# Substitutions in a minibinder against an Actinomycetota phosphoglycolate phosphatase

Target, phosphoglycolate phosphatase (possibly one domain of it): MPDTVILDVDGTLVDSNYHHAVAWYRAFRRHDVTIPLWHLHRAIGMGGDQLVAHVSSQEVEDAHGDELRSEHSEEFDALIDEVSAFAETEQLLRGLRDQGLRLVLATSGGSRHAEHFLDLIDGRSYADDVVTSGDVEASKPAPDLIELALDRENSRDAVLVGDSVWDGQAGVRAGVPFLAVRTGGFSVDELVEAGAAYVAHDLPELLDHVRGEVSSPE

Starting binder, 70 residues: SEEQLRRLERAAEKVEESARELREYIREHFSDDYEGDEEEERQRRGYLNSLIYLLRFHIFQLERAAEELQ

Backbone model:
Amino acid sequence: MPDTVILDVDGTLVDSNYHHAVAWYRAFRRHDVTIPLWHLHRAIGMGGDQLVAHVSSQEVEDAHGDELRSEHSEEFDALIDEVSAFAETEQLLRGLRDQGLRLVLATSGGSRHAEHFLDLIDGRSYADDVVTSGDVEASKPAPDLIELALDRENSRDAVLVGDSVWDGQAGVRAGVPFLAVRTGGFSVDELVEAGAAYVAHDLPELLDHVRGEVSSPE
Amino acid sequence: SEEQLRRLERAAEKVEESARELREYIREHFSDDYEGDEEEERQRRGYLNSLIYLLRFHIFQLERAAEELQ
């Protein structure tokens, strides 16, 4: 079994993906660009350095990318106090810690929003390290955040936990097994195609799997 | 008990299935003359790592089922 768990934050530990989608929608609207909310929602998990070109175009990234990222941050600031942790987040963090596992929180979000979520989930009480988009040149789906986490922990046996296909692609590229949760709204088939070795329905099932226990999701 | 033996048998079946999948994937995707691009090779290695993880997981579950029988 693994000695280190690398945990995504948005959509995995905190229920924030729709708030991010609305924030991006509003940022694009300031530039008369309309991206459908469902498309933005499915892109959440990518860092802002990757997302703009992905949901729109390289031309929009070149013209407005920095403005859009700043404006997303402003719009998200107005929503962030509505975000809550999933009910089972503390149970997961404590359960993993009690197994003697090293915990690294890895987020594509900026450091200010990461600090907010760390306070919300009391993450510094559980995590051995935190890596954010500011620590790397490229965020998910690039492997950079995962590779940094592995290097800092000197880990040889890590798994990545996340809620999106972008986590899966980052994990595959970093050579780290991906354990998915359904909390991001991606289907089991999509998560498996993105490289998930296991797909948990919820956080308690993920914890059972990491403990090597049999779950009965009948 | 009969139930403990059934759980052990199911765990053994999972190990066998996972080992077969790993072996077949290696044979099919890591031939000596493959010359695909780096991104395709990276994806194949990633999927290989997932199959290795699953085999190790099922071996661990088999060990636990065997301990329960004692």

The site combined the target's N-terminus with strands, loops and helices near its C-terminus. The starting binder met it with helix 2. Binder Y53 lay against target V159, P177, L179, A197 and H209, with F57 and F60 alongside near target M1 and G212. Binder E39 and R56 formed salt bridges with target R173 and D157, while binder N49, S50 and R64 hydrogen-bonded to the target's backbone.

All structures and binding outcomes here were computed from models of the complex, not measured. Each variant was made from, and compared with, the best design so far, called the parent.

## S50Y

In the model, S50Y made the binder far less sticky toward the target. Binder S50 had hydrogen-bonded to the backbone of target G195 and rested against A197. With tyrosine, no reliable binding pose emerged. A serine that reaches the target's backbone sits close to it, so the ring probably lacked room.

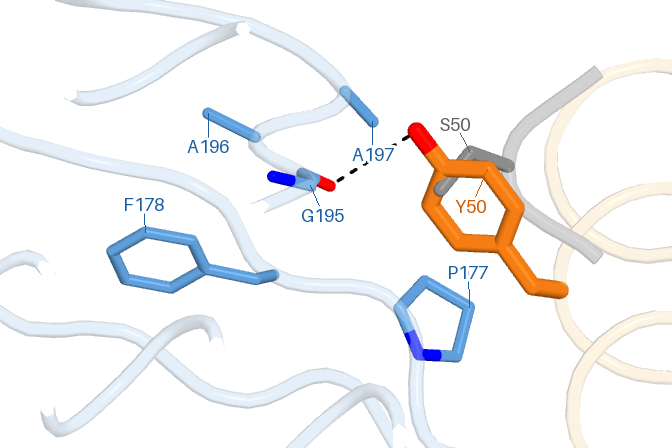
S50Y near target P177, G195 and A197, with the old side chain gray, the new one orange and target residues blue. These views use one predicted model apiece and draw its polar contacts as dashes; the text goes by what most predictions agree on, which may be fewer bonds.

## R64Y

If tested, R64Y would be expected to fall far behind the parent. Binder R64 had hydrogen-bonded to the backbone of target R211 and G212, and the variant could not be placed with confidence. Arginine offers backbone carbonyls several donors on a flexible arm, which a rigid tyrosine probably could not imitate.

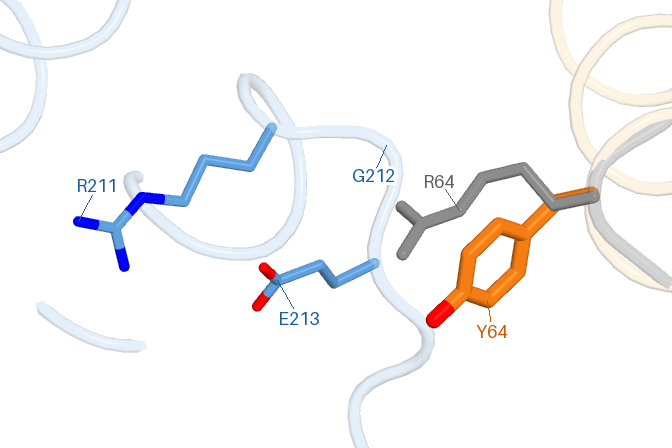
R64Y, laid onto the parent's pose, beside target R211, G212 and E213.

## R42E and S50M

Against the parent, the R42E/S50M variant ranked far lower for predicted binding. Binder R42 had only grazed target V172 and R173, whereas S50 had bonded to the G195 backbone. The pair left no dependable pose. Methionine may have crowded position 50, as suspected for tyrosine, but the charge reversal at 42 could also have contributed.

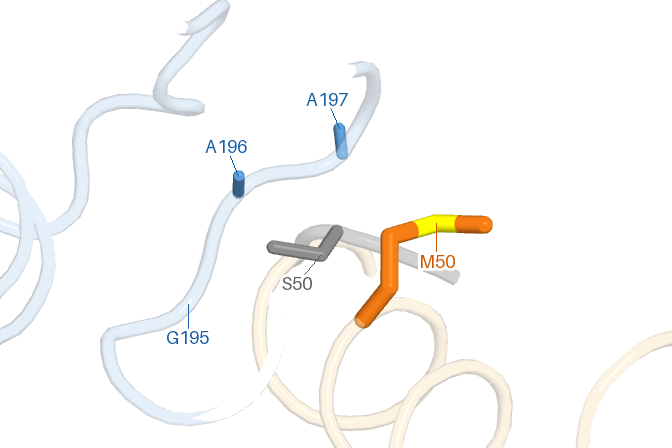
S50M beside target G195, A196 and A197.

## Y53I and F60D

The modelled interaction between the target and the Y53I/F60D variant suffered badly. Binder Y53 had covered the largely nonpolar patch around target P177 and L179 and hydrogen-bonded to H209, while F60 had lain on M1 and G212. Isoleucine is shorter and lacks a hydroxyl, and aspartate brings charge to a nonpolar contact. Either could explain why the pose became uncertain.

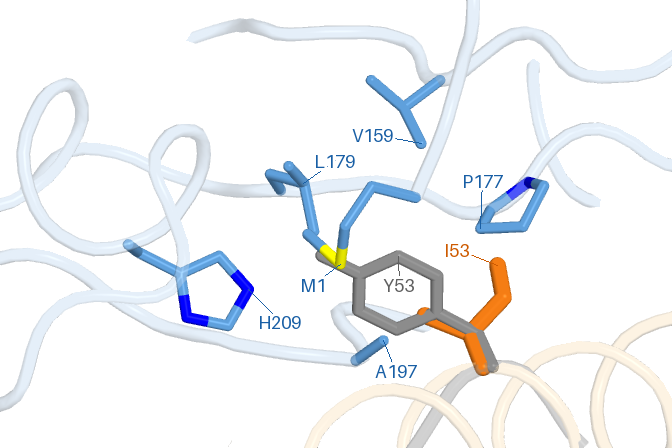
Y53I, laid onto the parent's pose, among target V159, P177, L179, A197 and H209.

## G46I and F57H

With G46I and F57H, predicted binding went down sharply. Binder G46 had brushed target V172, and F57 had packed against M1, H209 and G212. No convincing complex remained. Added bulk at 46 or a smaller, more polar ring at 57 might have been responsible, and the pair did not distinguish them.

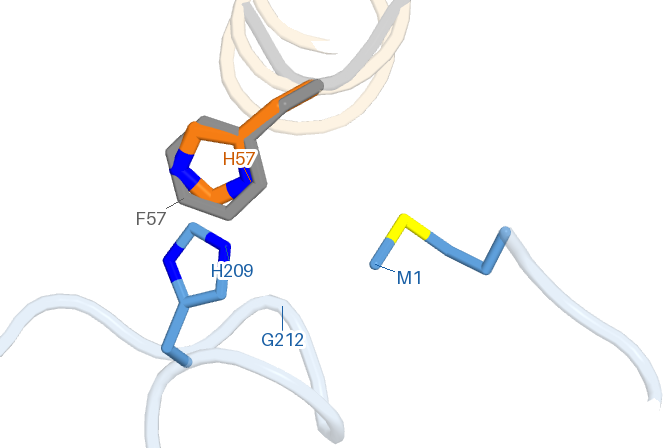
F57H, laid onto the parent's pose, with target M1, H209 and G212.

## Q43M and Y53S

The Q43M and Y53S substitutions greatly reduced predicted affinity. Binder Q43 had made only marginal contact with target V172, whereas Y53 had spanned the middle of the site. The variant had no trustworthy pose. Loss of the tyrosine ring seemed the likelier cause, although Q43M was not tried alone.

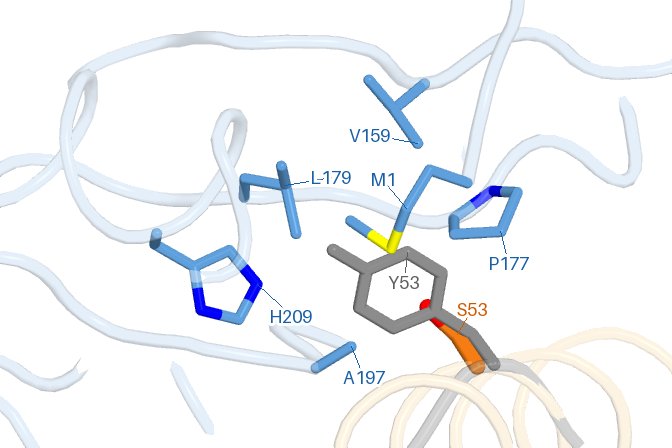
Y53S, laid onto the parent's pose, facing target V159, P177, L179, A197 and H209.

## F57T

F57T left the modelled binder much less sticky. Binder F57 had bridged target M1, H209 and G212, and with threonine the model settled on no clear arrangement. This single change suggested that the position needed a large nonpolar surface, which a short, polar side chain could not supply.

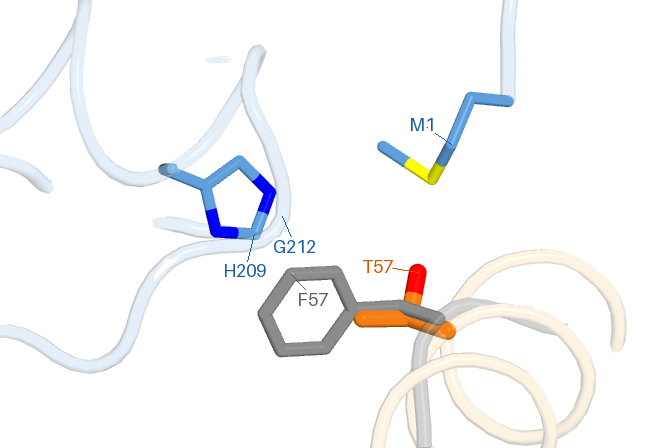
F57T, laid onto the parent's pose, near target M1, H209 and G212.

## S50G

S50G was predicted to come out ahead of the parent. Glycine gave up the serine's hydrogen bond to target G195 and only skimmed P177 and A197. Elsewhere, binder Q43 gained packing on target V172 and binder Q61 on V214, while R64 lost its bond to the R211 backbone. Removing the side chain may have let the helix settle differently, improving contact on both sides of position 50. The S50G variant became the parent.

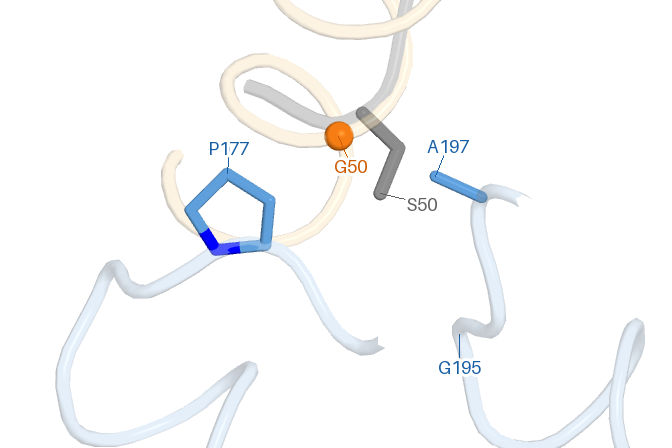
S50G beside target P177, G195 and A197.

## F60V

Compared with the new parent, F60V ranked far lower for computed binding. Binder F60 had covered target M1 and G212, and the valine variant found no reliable pose. Valine kept the position nonpolar, so reach and ring area probably mattered as well as hydrophobicity.

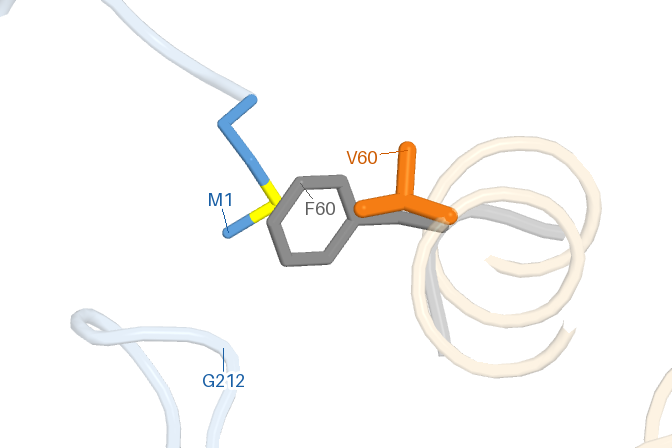
F60V, laid onto the parent's pose, with target M1 and G212.

## R7I

The predicted interaction suffered heavily with R7I. Binder R7, in helix 1, had made no consistent contact with the target, yet the isoleucine variant could not be confidently placed. The contacts did not explain this result.

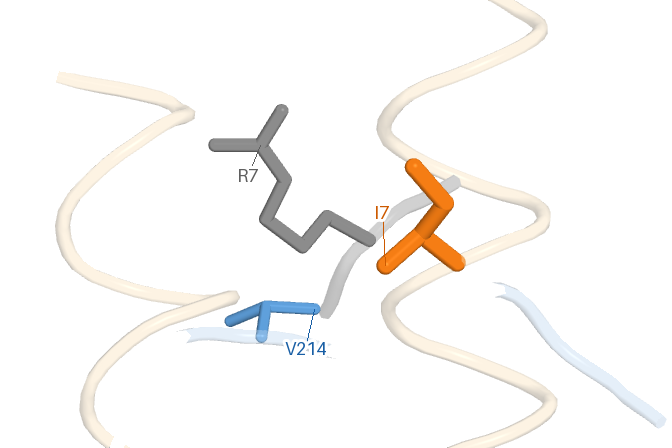
R7I, shown with target V214.

## R7Q and N49S

Modelled binding dropped steeply with R7Q and N49S. Binder R7 had no lasting target contact, while N49 had hydrogen-bonded to the backbone of target G175. The variant's pose was unresolved. Serine may have been too short to keep that bond, but position 7 had already proved sensitive, so N49S could not be singled out.

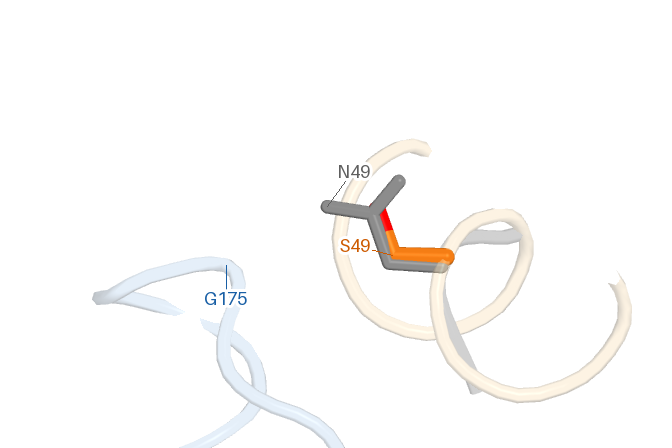
N49S, laid onto the parent's pose, next to target G175.

## G50W and R56K

Together, G50W and R56K cut predicted affinity severely. Binder G50 had lightly touched target P177 and A197, and R56 had formed a salt bridge with D157. No credible pose survived. Lysine kept the charge, though with different reach and geometry, while tryptophan fitted the pattern of poor results with bulk at 50. Crowding was plausible but not isolated.

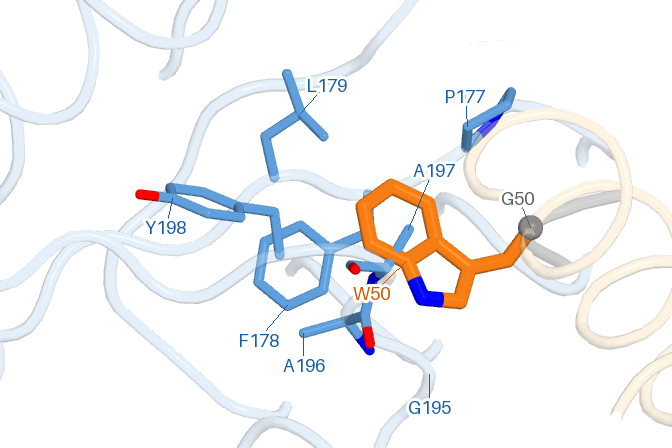
G50W, laid onto the parent's pose, near target P177, L179, G195 and A197.

## Y53F

Y53F rendered the binder far less sticky in the prediction. Phenylalanine kept the ring that had packed on target V159, P177, L179, A197 and H209, removing only the hydroxyl, yet the complex became uncertain. This pointed to the tyrosine's hydrogen bond with H209 as important, a bond that isoleucine and serine would probably also have lost.

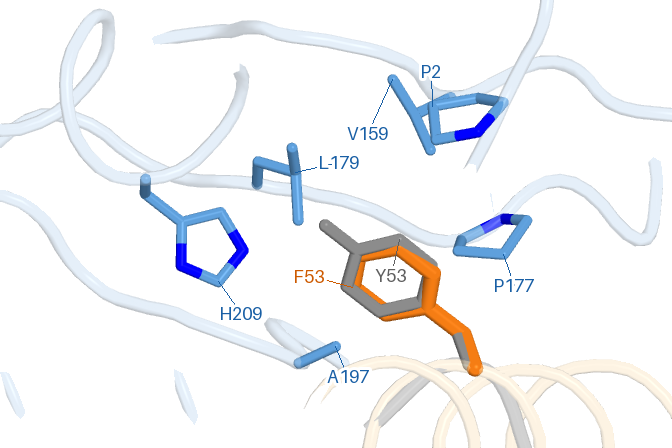
Y53F, laid onto the parent's pose, among target V159, P177, L179, A197 and H209.

## Q43I

In a test, Q43I would be expected to outperform the parent. Both glutamine and isoleucine packed on target V172, but isoleucine offered a wholly nonpolar side chain, probably a better match for valine. Binder Y47 also gained contact with target A194, while F57 lost contact with G212. Q43I was carried forward alongside S50G.

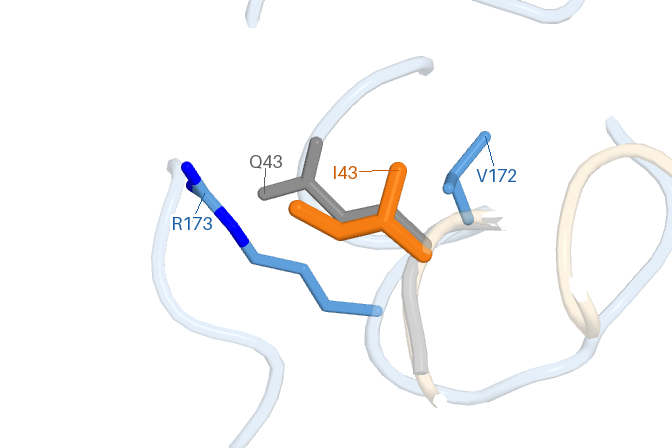
Q43I beside target V172 and R173.

## Y47W

Benchmarked against this parent, Y47W ranked about equally for predicted binding. Binder Y47 had packed on target V172, E193, A194 and G195 and hydrogen-bonded to the E193 backbone. Tryptophan kept most of the packing but lost A194 and the hydrogen bond, while binder F57 regained target G212. The gains and losses may have cancelled. The parent kept its tyrosine.

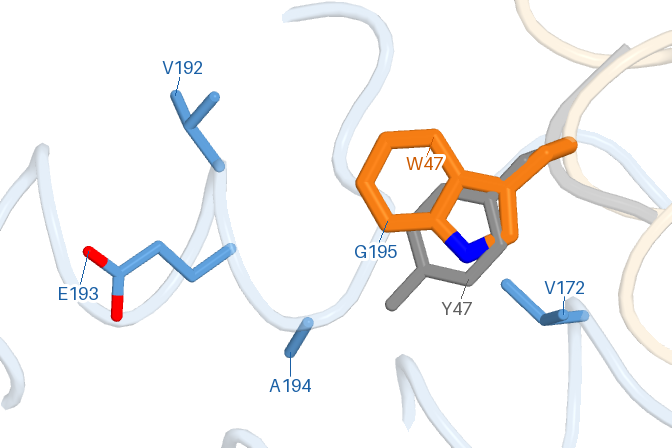
Y47W against target V172, E193, A194 and G195.

## Q61N

The computed interaction was much weaker with Q61N. In the parent, binder Q61 had hydrogen-bonded to the backbone of target E213, and the variant lacked a well-defined pose. Asparagine carries the same amide on a chain one carbon shorter, so it may have fallen short of this loop.

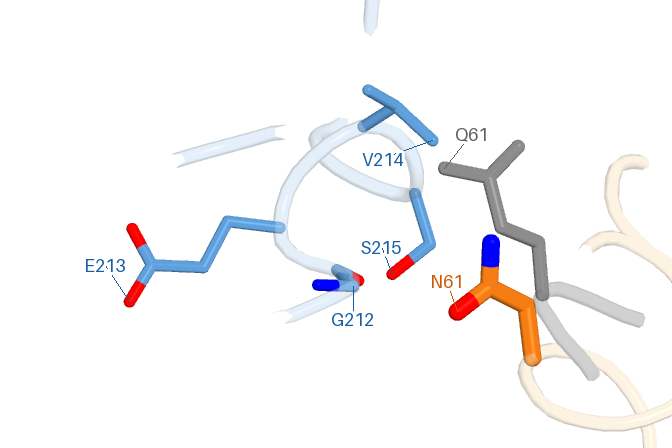
Q61N near target G212, E213 and V214.

## G46T

With G46T, predicted binding fell a long way. Binder G46 had sat in glancing contact with target V172 and G175, and threonine yielded no dependable complex. The slight contact probably reflected a tight approach with no space for a branched side chain, which would also fit the earlier G46I/F57H result.

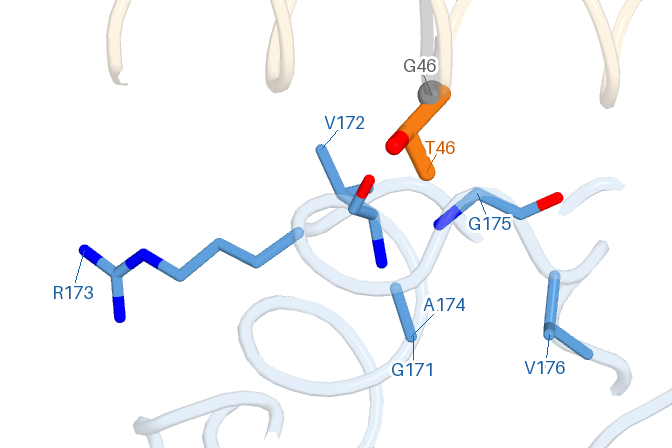
G46T, laid onto the parent's pose, near target V172, R173 and G175.

## G50T and L54R

The G50T and L54R substitutions enhanced predicted affinity. Binder G50 and L54 had both made only faint contact around target A197. T50 restored the hydrogen bond to the G195 backbone and packed on A197. R54 bonded to the backbone of target A196 and A197 and also packed on A197, and binder F57 regained target G212. A small hydroxyl side chain and a long donor seemed well suited to this loop's exposed backbone, though neither could take the credit alone. Both were kept.

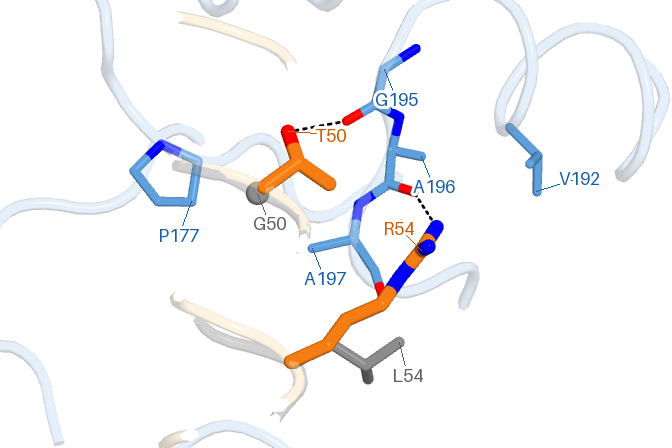
G50T and L54R beside target G195, A196 and A197.

## The resulting design

The best design carried Q43I, S50T (by way of glycine) and L54R. It ranked far above the starting binder for predicted binding, and its interface was modelled with confidence.

Final binder: SEEQLRRLERAAEKVEESARELREYIREHFSDDYEGDEEEERIRRGYLNTLIYRLRFHIFQLERAAEELQ

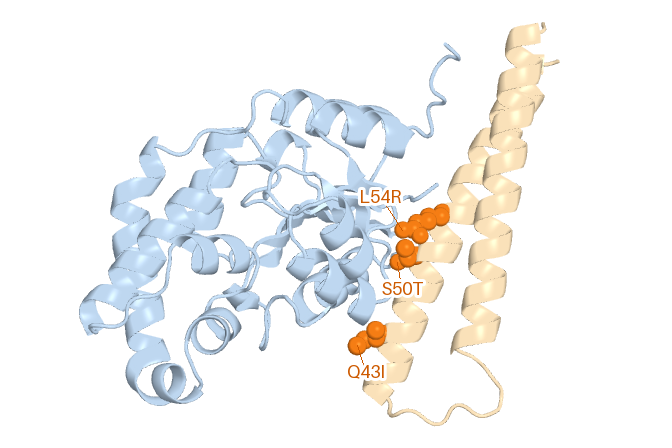
The whole final complex, with the target pale blue, the binder pale orange and side chains that differ from the start as orange spheres.

## What the predictions favor at this site

The predictions favored an aromatic core on binder helix 2: tyrosine at 53, covering the patch around target P177 and L179 and bonding to H209, and phenylalanines at 57 and 60 over target M1 and G212. Isoleucine at 43 suited target V172, and position 47 accepted tyrosine or tryptophan.

Around that core, the models favored hydrogen bonds to the target's backbone, from binder T50 and R54 to the G195–A197 loop, N49 to G175 and R64 to G212. Position 61 preferred glutamine to the shorter asparagine near target E213 and V214. Salt bridges from binder E39 to target R173 and from R56 to D157 persisted, though neither was tested in isolation.

The predictions argued against bulk at binder position 50, where only glycine, serine and threonine fared well, and against branched replacements for G46. They also disfavored shrinking the core aromatics, removing the Y53 hydroxyl, putting tyrosine at 64 and, for reasons the contacts did not reveal, replacing R7.